Client: An arginine on one of the target's helices sits among residues from both chains of my antibody Fv. The target is a helix-turn-helix domain-containing protein from Chroococcales, possibly just one domain of it.

Target sequence: MPKSLTTSEPNILRPEDFDPPLKRKEPSLPGYWTLKEIATELNISFRRVGYDITGYPQKNIEPSLKAFKVGPIFLVSDENALEYIKRYRERKKS

Starting design: VH: EVKLLESGPGLVQPSQTLSLTCTVSGFSSTIYEDSWVRQPPGKGLEWIAAILDDDFTDYNSALKSRLSINRDTSKSQVFLKMNSLQTEDTAIYFCTRFDELDKYSYWGPGTMVTVSS VL: DIQMTQSPPSLSASLGDKVTITCQASQDVNNRVAWYQQKPGKAPRQLIRYASDLTLGTPSRFSGSGSGRDFSFSISNVASEDIASYYCLQDFLAYTFGAGTKLEIK

Folding the sequences together gives this model.
Amino acid sequence: MPKSLTTSEPNILRPEDFDPPLKRKEPSLPGYWTLKEIATELNISFRRVGYDITGYPQKNIEPSLKAFKVGPIFLVSDENALEYIKRYRERKKS
Amino acid sequence: EVKLLESGPGLVQPSQTLSLTCTVSGFSSTIYEDSWVRQPPGKGLEWIAAILDDDFTDYNSALKSRLSINRDTSKSQVFLKMNSLQTEDTAIYFCTRFDELDKYSYWGPGTMVTVSS
Amino acid sequence: DIQMTQSPPSLSASLGDKVTITCQASQDVNNRVAWYQQKPGKAPRQLIRYASDLTLGTPSRFSGSGSGRDFSFSISNVASEDIASYYCLQDFLAYTFGAGTKLEIK
Repeated sequence: MPKSLTTSEPNILRPEDFDPPLKRKEPSLPGYWTLKEIATELNISFRRVGYDITGYPQKNIEPSLKAFKVGPIFLVSDENALEYIKRYRERKKS
Repeated sequence: EVKLLESGPGLVQPSQTLSLTCTVSGFSSTIYEDSWVRQPPGKGLEWIAAILDDDFTDYNSALKSRLSINRDTSKSQVFLKMNSLQTEDTAIYFCTRFDELDKYSYWGPGTMVTVSS
Repeated sequence: DIQMTQSPPSLSASLGDKVTITCQASQDVNNRVAWYQQKPGKAPRQLIRYASDLTLGTPSRFSGSGSGRDFSFSISNVASEDIASYYCLQDFLAYTFGAGTKLEIK
């Protein structure tokens, strides 16, 4: 169930704070989101999320999503992923 | 079964505009990318355009000023427009769709475009 | 733009040979390299994705390896149906094909 407006813990987003609710039921790795999980939440390509991690200078996209690289996989902390999802949803509404 | 099919004019004259349509059937995934790739006779493959989301398109930098890629999801169609055709634009043009969930790339059979006066 | 330098441009092999084709990216592309087979007059077919992952229906005698900038594609036990051109593709930033390698069987 999403929370709409107020929490007792300022500046920290939690999965239950989202409206509409997040689709992810179980994380692949607790504490983190994969590119696939983020892309699925936003219904956009993995590549589009990847550009926000690496940047794409020719399209004037600067890195804006911090990730850790483990081999070929990018992992995004819960905090950064939830902020990114919220930011992306708000941008699409404008 | 997923199928892609290109359609286009075949023979066109220099300076004209090329319009190609790719029709996709049997596809059910929701996260995918569409691209156009061309191959001049006897030469290698050249990627020319991609469309990821409605608002995100990507073009081969050498061709960018002459290209437009669009998509109509309600008709399951992808379009390519190329202005100011030259004879070196003669090629087989393929559409391709990459399915992020299946991790598989589907291709049409290609359509030949000959640019000649 | 990311360049993909593919070598060799052509290869001649006997049936049963092992052949290797390489691609070098002009910058780090992680594991975002695919390998395509194209038989004369046909559309390309993706054989390998993410540098080493065989696609559905790709025989196990095909293999790929590499990461970063240096990538290899190999065919073990080359067969007559392997007569084709082979292309690497990076899709890390935009899309760039290598120039291709034509495989012939002598």

What surrounds that arginine?

Consultant: That is R47, which forms salt bridges with H:E33 and L:D91 and a hydrogen bond with L:Y95. H: and L: mark the binder's heavy and light chains, target residues have no prefix, and numbering is sequential along each chain. The structures, and every verdict of stronger, weaker or unchanged binding, are computed rather than measured.

Client: The first trial combines L:D28->N in CDR-L1 with L:A94->M and L:Y95->Q in CDR-L3. What happens?

Consultant: Predicted affinity stays about level, so the starting design remains the incumbent. L:Q95 only grazes R47, losing the tyrosine's hydrogen bond and packing. The backbone hydrogen bond at L:94 moves from Y51 to Y56, and L:N28 gives up a marginal contact with K69. Gains elsewhere, including H:L52 against Y51, may compensate.

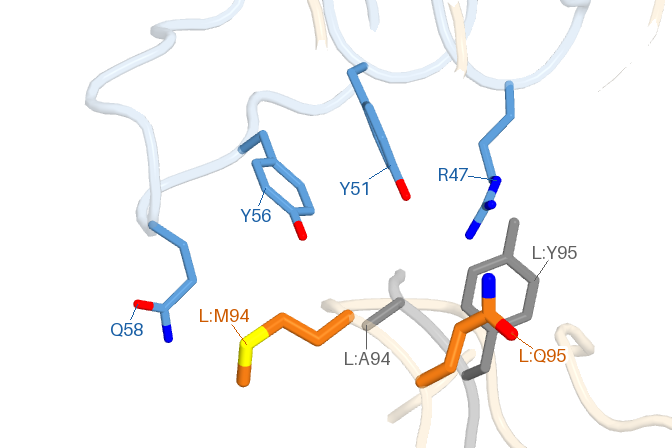
L:A94->M and L:Y95->Q near R47, Y51, Y56 and Q58, with old side chains gray, new ones orange and target residues blue. Dashes in these pictures mark polar contacts in a single prediction; a bond that most other predictions lack is treated as absent in the text.

Client: What about L:R32->H in CDR-L1?

Consultant: It is predicted to impair binding. The binder's arginine held a positive charge near R47, which histidine merely brushes. That looks like relief, but L:R49 now lies near R47 and H:E33 stops packing against it, possibly outweighing any benefit.

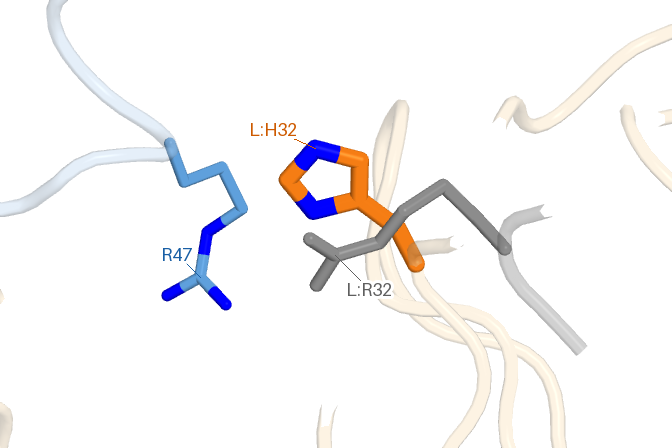
L:R32->H beside target R47.

Client: And H:E33->K in CDR-H1?

Consultant: Predicted affinity falls. Glutamate lay against R47 and formed a salt bridge with it. The lysine variant cannot be placed reliably, so repulsion between the positive side chains is only an inference.

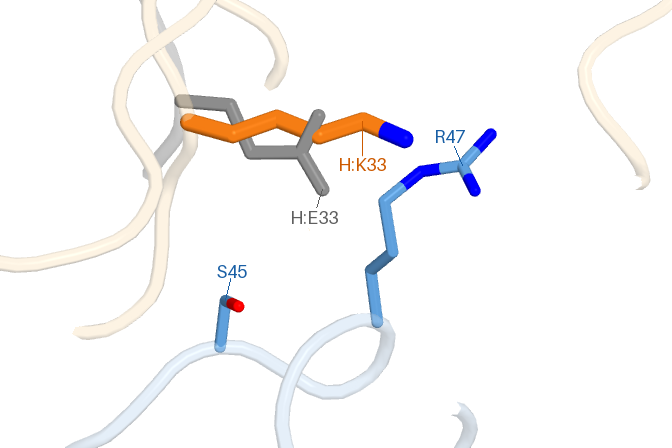
H:E33->K with target S45 and R47.

Client: How does L:F92->S in CDR-L3 fare?

Consultant: The predicted effect is neutral. The ring's packing against T54 gives way to glancing contacts with R47 and Y51, while H:I31 picks up T40. That ring seems dispensable here.

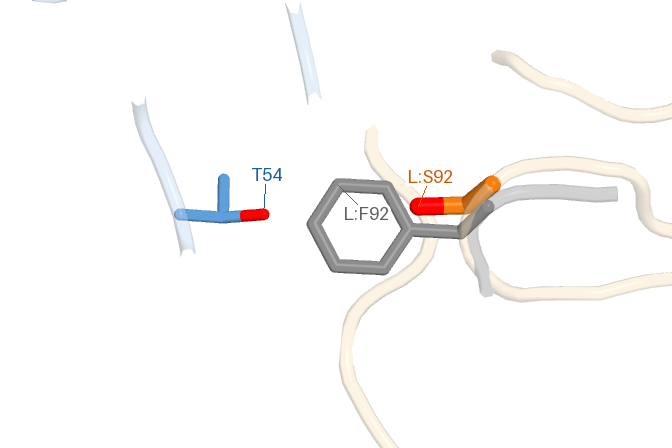
L:F92->S beside target T54.

Client: What does H:F56->S in CDR-H2 do?

Consultant: The variant is expected to be a much weaker binder. Phenylalanine nestled among R48, Y51, Y56, K59 and I61, whose rings and aliphatic stretches offer nonpolar surface. Serine is presumably too small and polar to cover it, though this variant has no trustworthy structure.

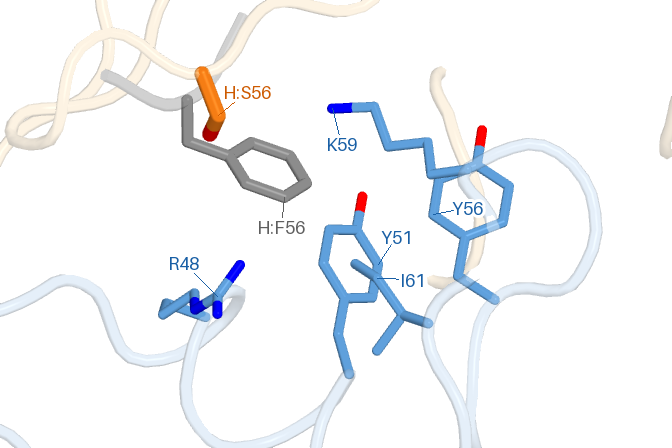
H:F56->S among target R48, Y51, Y56, K59 and I61.

Client: And L:A94->G in CDR-L3?

Consultant: Predicted affinity rises, making this the incumbent. The backbone hydrogen bond switches from Y51 to Y56, and H:D54 gains one to Y88. Methionine made the same switch in a neutral combination, so the switch may not be the explanation. Glycine's flexibility might let the loop settle more comfortably.

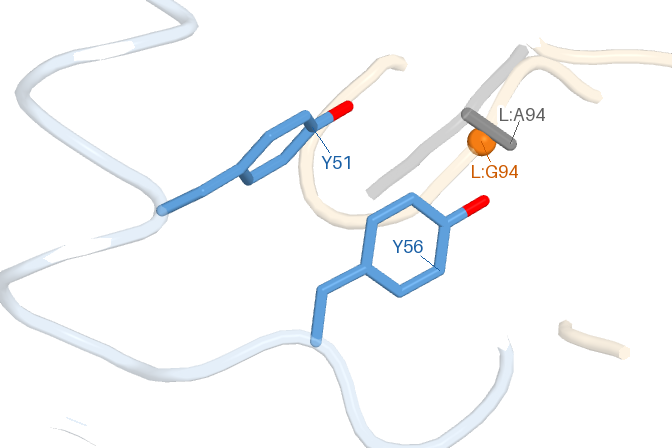
L:A94->G with target Y51 and Y56.

Client: On that background, what of H:D54->S in CDR-H2 with H:E100->W in CDR-H3?

Consultant: Predicted binding is essentially unchanged, and neither is kept. Serine loses the hydrogen bond to Y88, while tryptophan retains the packing against F46 and extends it to S45. Loss and gain may cancel.

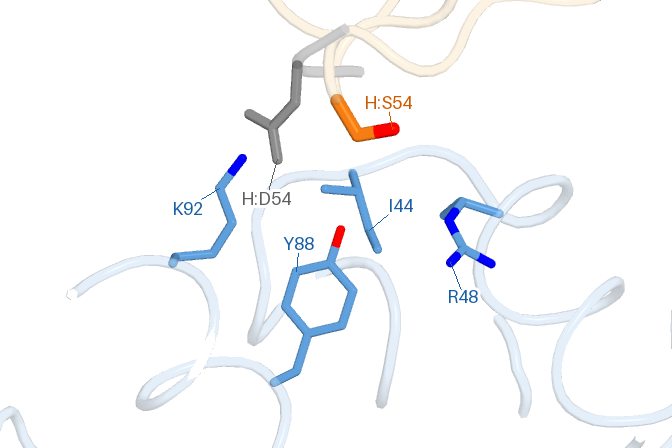
H:D54->S near target I44, R48, Y88 and K92.

Client: Suppose we combine H:D53->N in CDR-H2, L:N31->Y in CDR-L1 and L:L93->Q in CDR-L3?

Consultant: That design is predicted to bind more tightly, and all three enter the incumbent. H:N53 stays against I44 and adds a hydrogen bond to the S45 backbone. L:Y31 covers G71 as well as P72. L:Q93 keeps Y56 but trades packing against Y51 for a hydrogen bond to the G55 backbone. Amides can donate to exposed carbonyls, which plausibly helps, but no mutation can be credited alone.

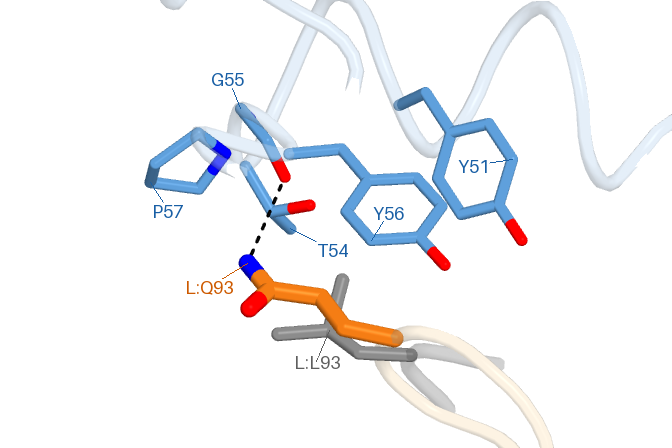
L:L93->Q with target Y51, T54, G55, Y56 and P57.

Client: What follows from L:R32->L, L:F92->W and L:Q93->S, across CDR-L1 and CDR-L3?

Consultant: The predicted effect is strongly negative. Leucine removes the charge near R47 and only skims T54. Tryptophan reaches P57 as well as T54, while serine exchanges G55 and Y56 for P57 and the Q58 backbone. L:Y31 loses G71, and L:R49 approaches R47. Such scattered changes suggest that the light chain sits differently, without identifying a culprit.

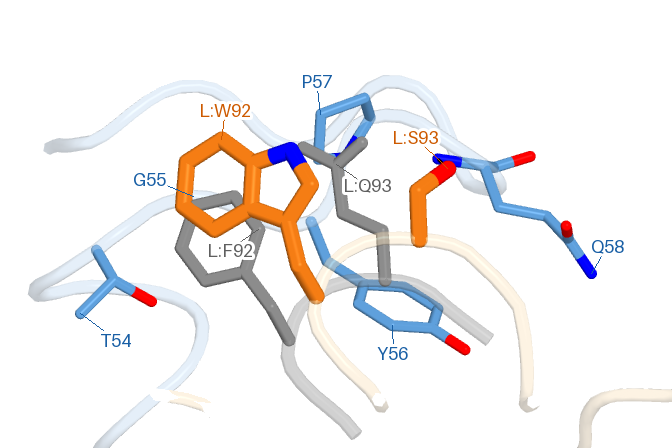
L:Q93->S and L:F92->W along target T54 to Q58, with the old binder laid onto the new pose.

Client: How about H:D54->E and H:D58->V, both in CDR-H2?

Consultant: Predicted affinity holds steady, and the incumbent stays. The longer glutamate keeps I44, reaches R48 and hydrogen-bonds to S45. Against that, valine loses aspartate's hydrogen bond and packing with Y56, and H:N53 loses its bond to S45. It looks like an even trade.

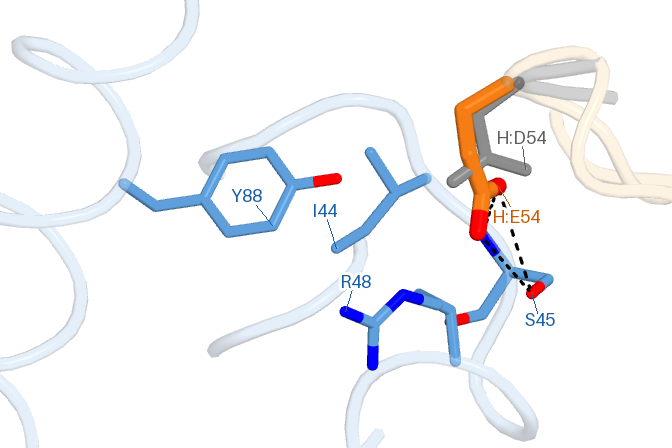
H:D54->E near target I44, S45, R48 and Y88.

Client: And H:D54->Q and H:F56->Y in that loop, with L:Y95->F in CDR-L3?

Consultant: They are predicted to preserve binding, and are not carried forward. Glutamine keeps I44 and adds a hydrogen bond to the N43 backbone, while H:Y56 packs against the same residues as phenylalanine did. L:F95 still lies against R47 without the hydrogen bond, suggesting that the hydroxyl can be spared in this combination.

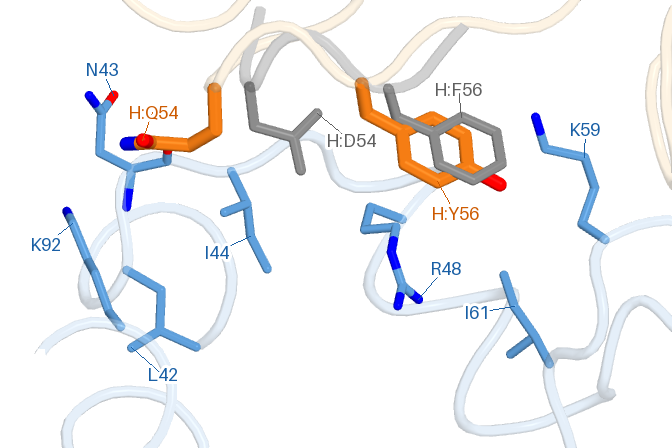
H:F56->Y and H:D54->Q with target residues including N43, I44, R48, K59 and I61.

Client: What about H:I31->L in CDR-H1, H:D58->A in CDR-H2 and L:D91->N in CDR-L3?

Consultant: This variant is predicted to bind more weakly. H:L31 extends from F46 to A39, N43 and I44, but alanine scarcely reaches Y56. L:N91 keeps its packing and backbone hydrogen bond with R47 yet cannot form the salt bridge. Since losing H:D58 was tolerated in the valine combination, I suspect the missing bridge, though it is not isolated.

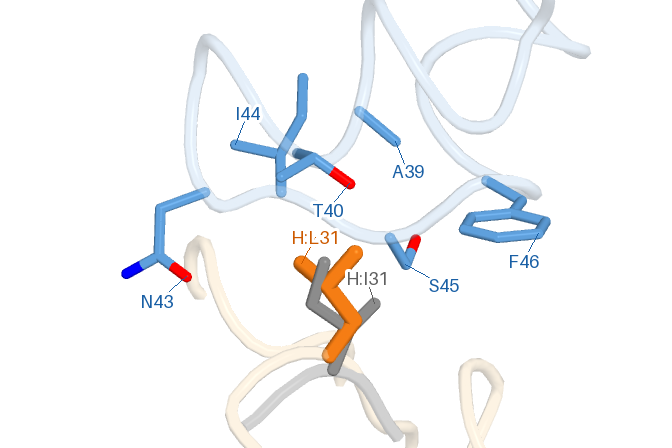
H:I31->L near target A39, T40 and N43 to F46.

Client: Does H:Y32->D in CDR-H1 change anything?

Consultant: The predicted effect is neutral, so tyrosine stays. Neither residue makes a lasting contact with the target, and H:L52 losing its packing against S45 has no evident cost.

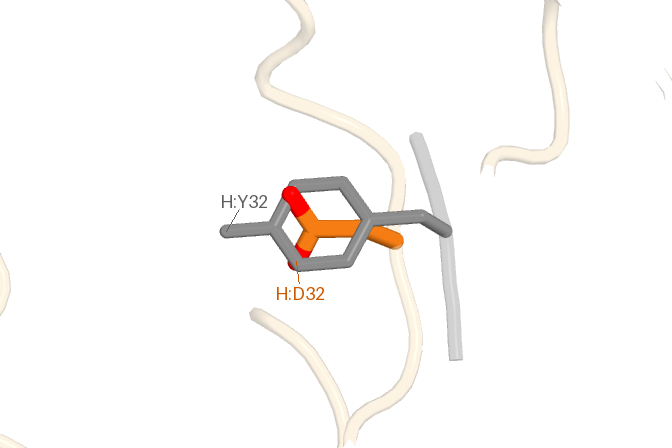
H:Y32->D, with no target residue close enough to draw.

Client: And H:D58->F, L:R32->F and L:D91->W, in CDR-H2, CDR-L1 and CDR-L3?

Consultant: Predicted affinity falls sharply. All three rings press against R47, and H:F58 also meets Y51 and Y56. The like charge at L:32 goes, but so do the L:D91 salt bridge and the H:D58 hydrogen bond, and H:E33 and H:L52 stop packing against R47. Aromatic bulk apparently substitutes poorly for charge pairing here.

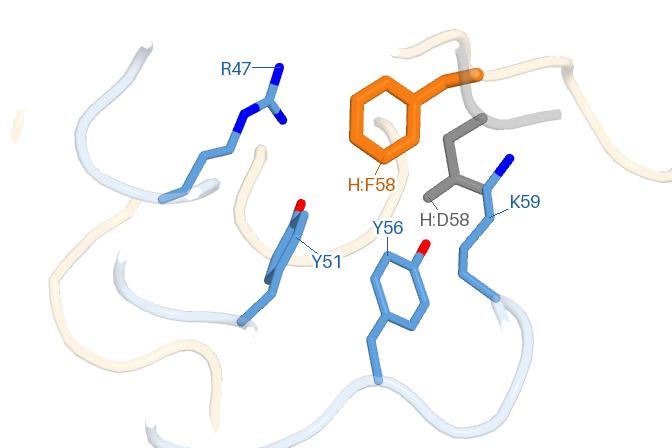
H:D58->F with target R47, Y51, Y56 and K59.

Client: What happens with H:D54->P in CDR-H2 and L:R32->D in CDR-L1?

Consultant: The pair is predicted to improve binding and joins the incumbent. Proline keeps the I44 contact, H:N53 now bonds to S45 backbone to backbone, and H:E100 gains a hydrogen bond to S45. L:D32 has no persistent target contact. Proline may steady the loop, and aspartate may favor R47 from a distance. Simply removing the arginine seems insufficient, given the histidine, leucine and phenylalanine variants, but these two mutations cannot be separated.

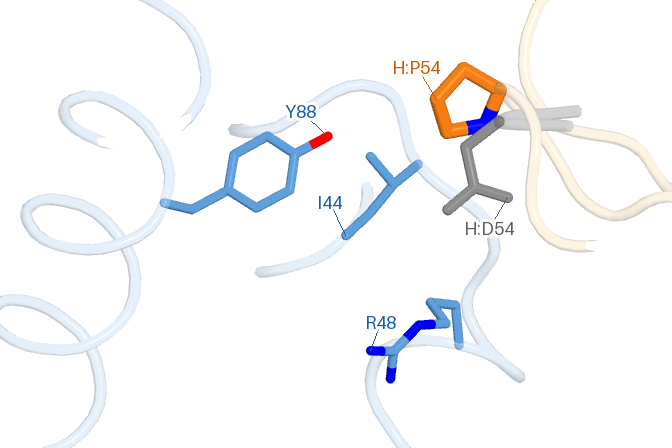
H:D54->P near target I44, R48 and Y88.

Client: Which design comes out best overall?

Consultant: That one, which is expected to be a much stronger binder than the start. It carries H:D53->N, H:D54->P, L:N31->Y, L:R32->D, L:L93->Q and L:A94->G.

Final design: VH: EVKLLESGPGLVQPSQTLSLTCTVSGFSSTIYEDSWVRQPPGKGLEWIAAILNPDFTDYNSALKSRLSINRDTSKSQVFLKMNSLQTEDTAIYFCTRFDELDKYSYWGPGTMVTVSS VL: DIQMTQSPPSLSASLGDKVTITCQASQDVNYDVAWYQQKPGKAPRQLIRYASDLTLGTPSRFSGSGSGRDFSFSISNVASEDIASYYCLQDFQGYTFGAGTKLEIK

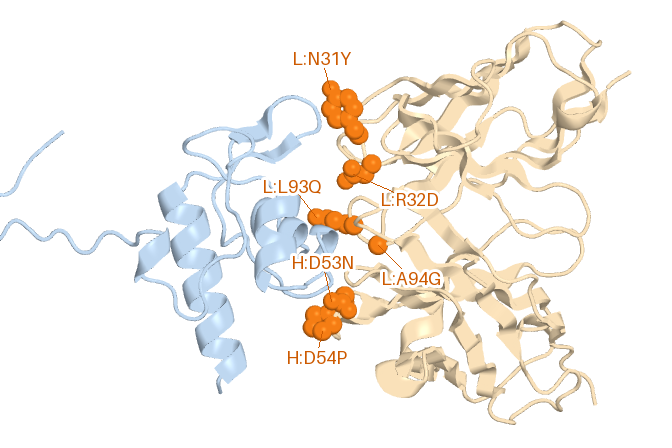
The whole final complex, with the target pale blue, the binder pale orange and side chains that differ from the start as orange spheres.

Client: So what does this target want from a binder?

Consultant: The predictions favor acidic partners for R47 at H:33 and L:91, with H:L52 and a ring at L:95 alongside. They also favor an aromatic at H:56, phenylalanine or apparently tyrosine, against R48, Y51, K59 and I61.

Around that core, glycine at L:94 is the only predicted gain shown in isolation. The others come as groups: amides at H:53 and L:93 reaching the target's backbone with tyrosine at L:31 over G71 and P72, then proline at H:54 with aspartate at L:32. H:32 and L:92 each tolerate a very different side chain.

The predictions disfavor a positive charge at H:33, a small polar residue at H:56 and histidine at L:32. They also weigh against the combinations that put a hydrophobic residue at L:32, remove the charge at L:91 or crowd R47 with rings, even when those add packing.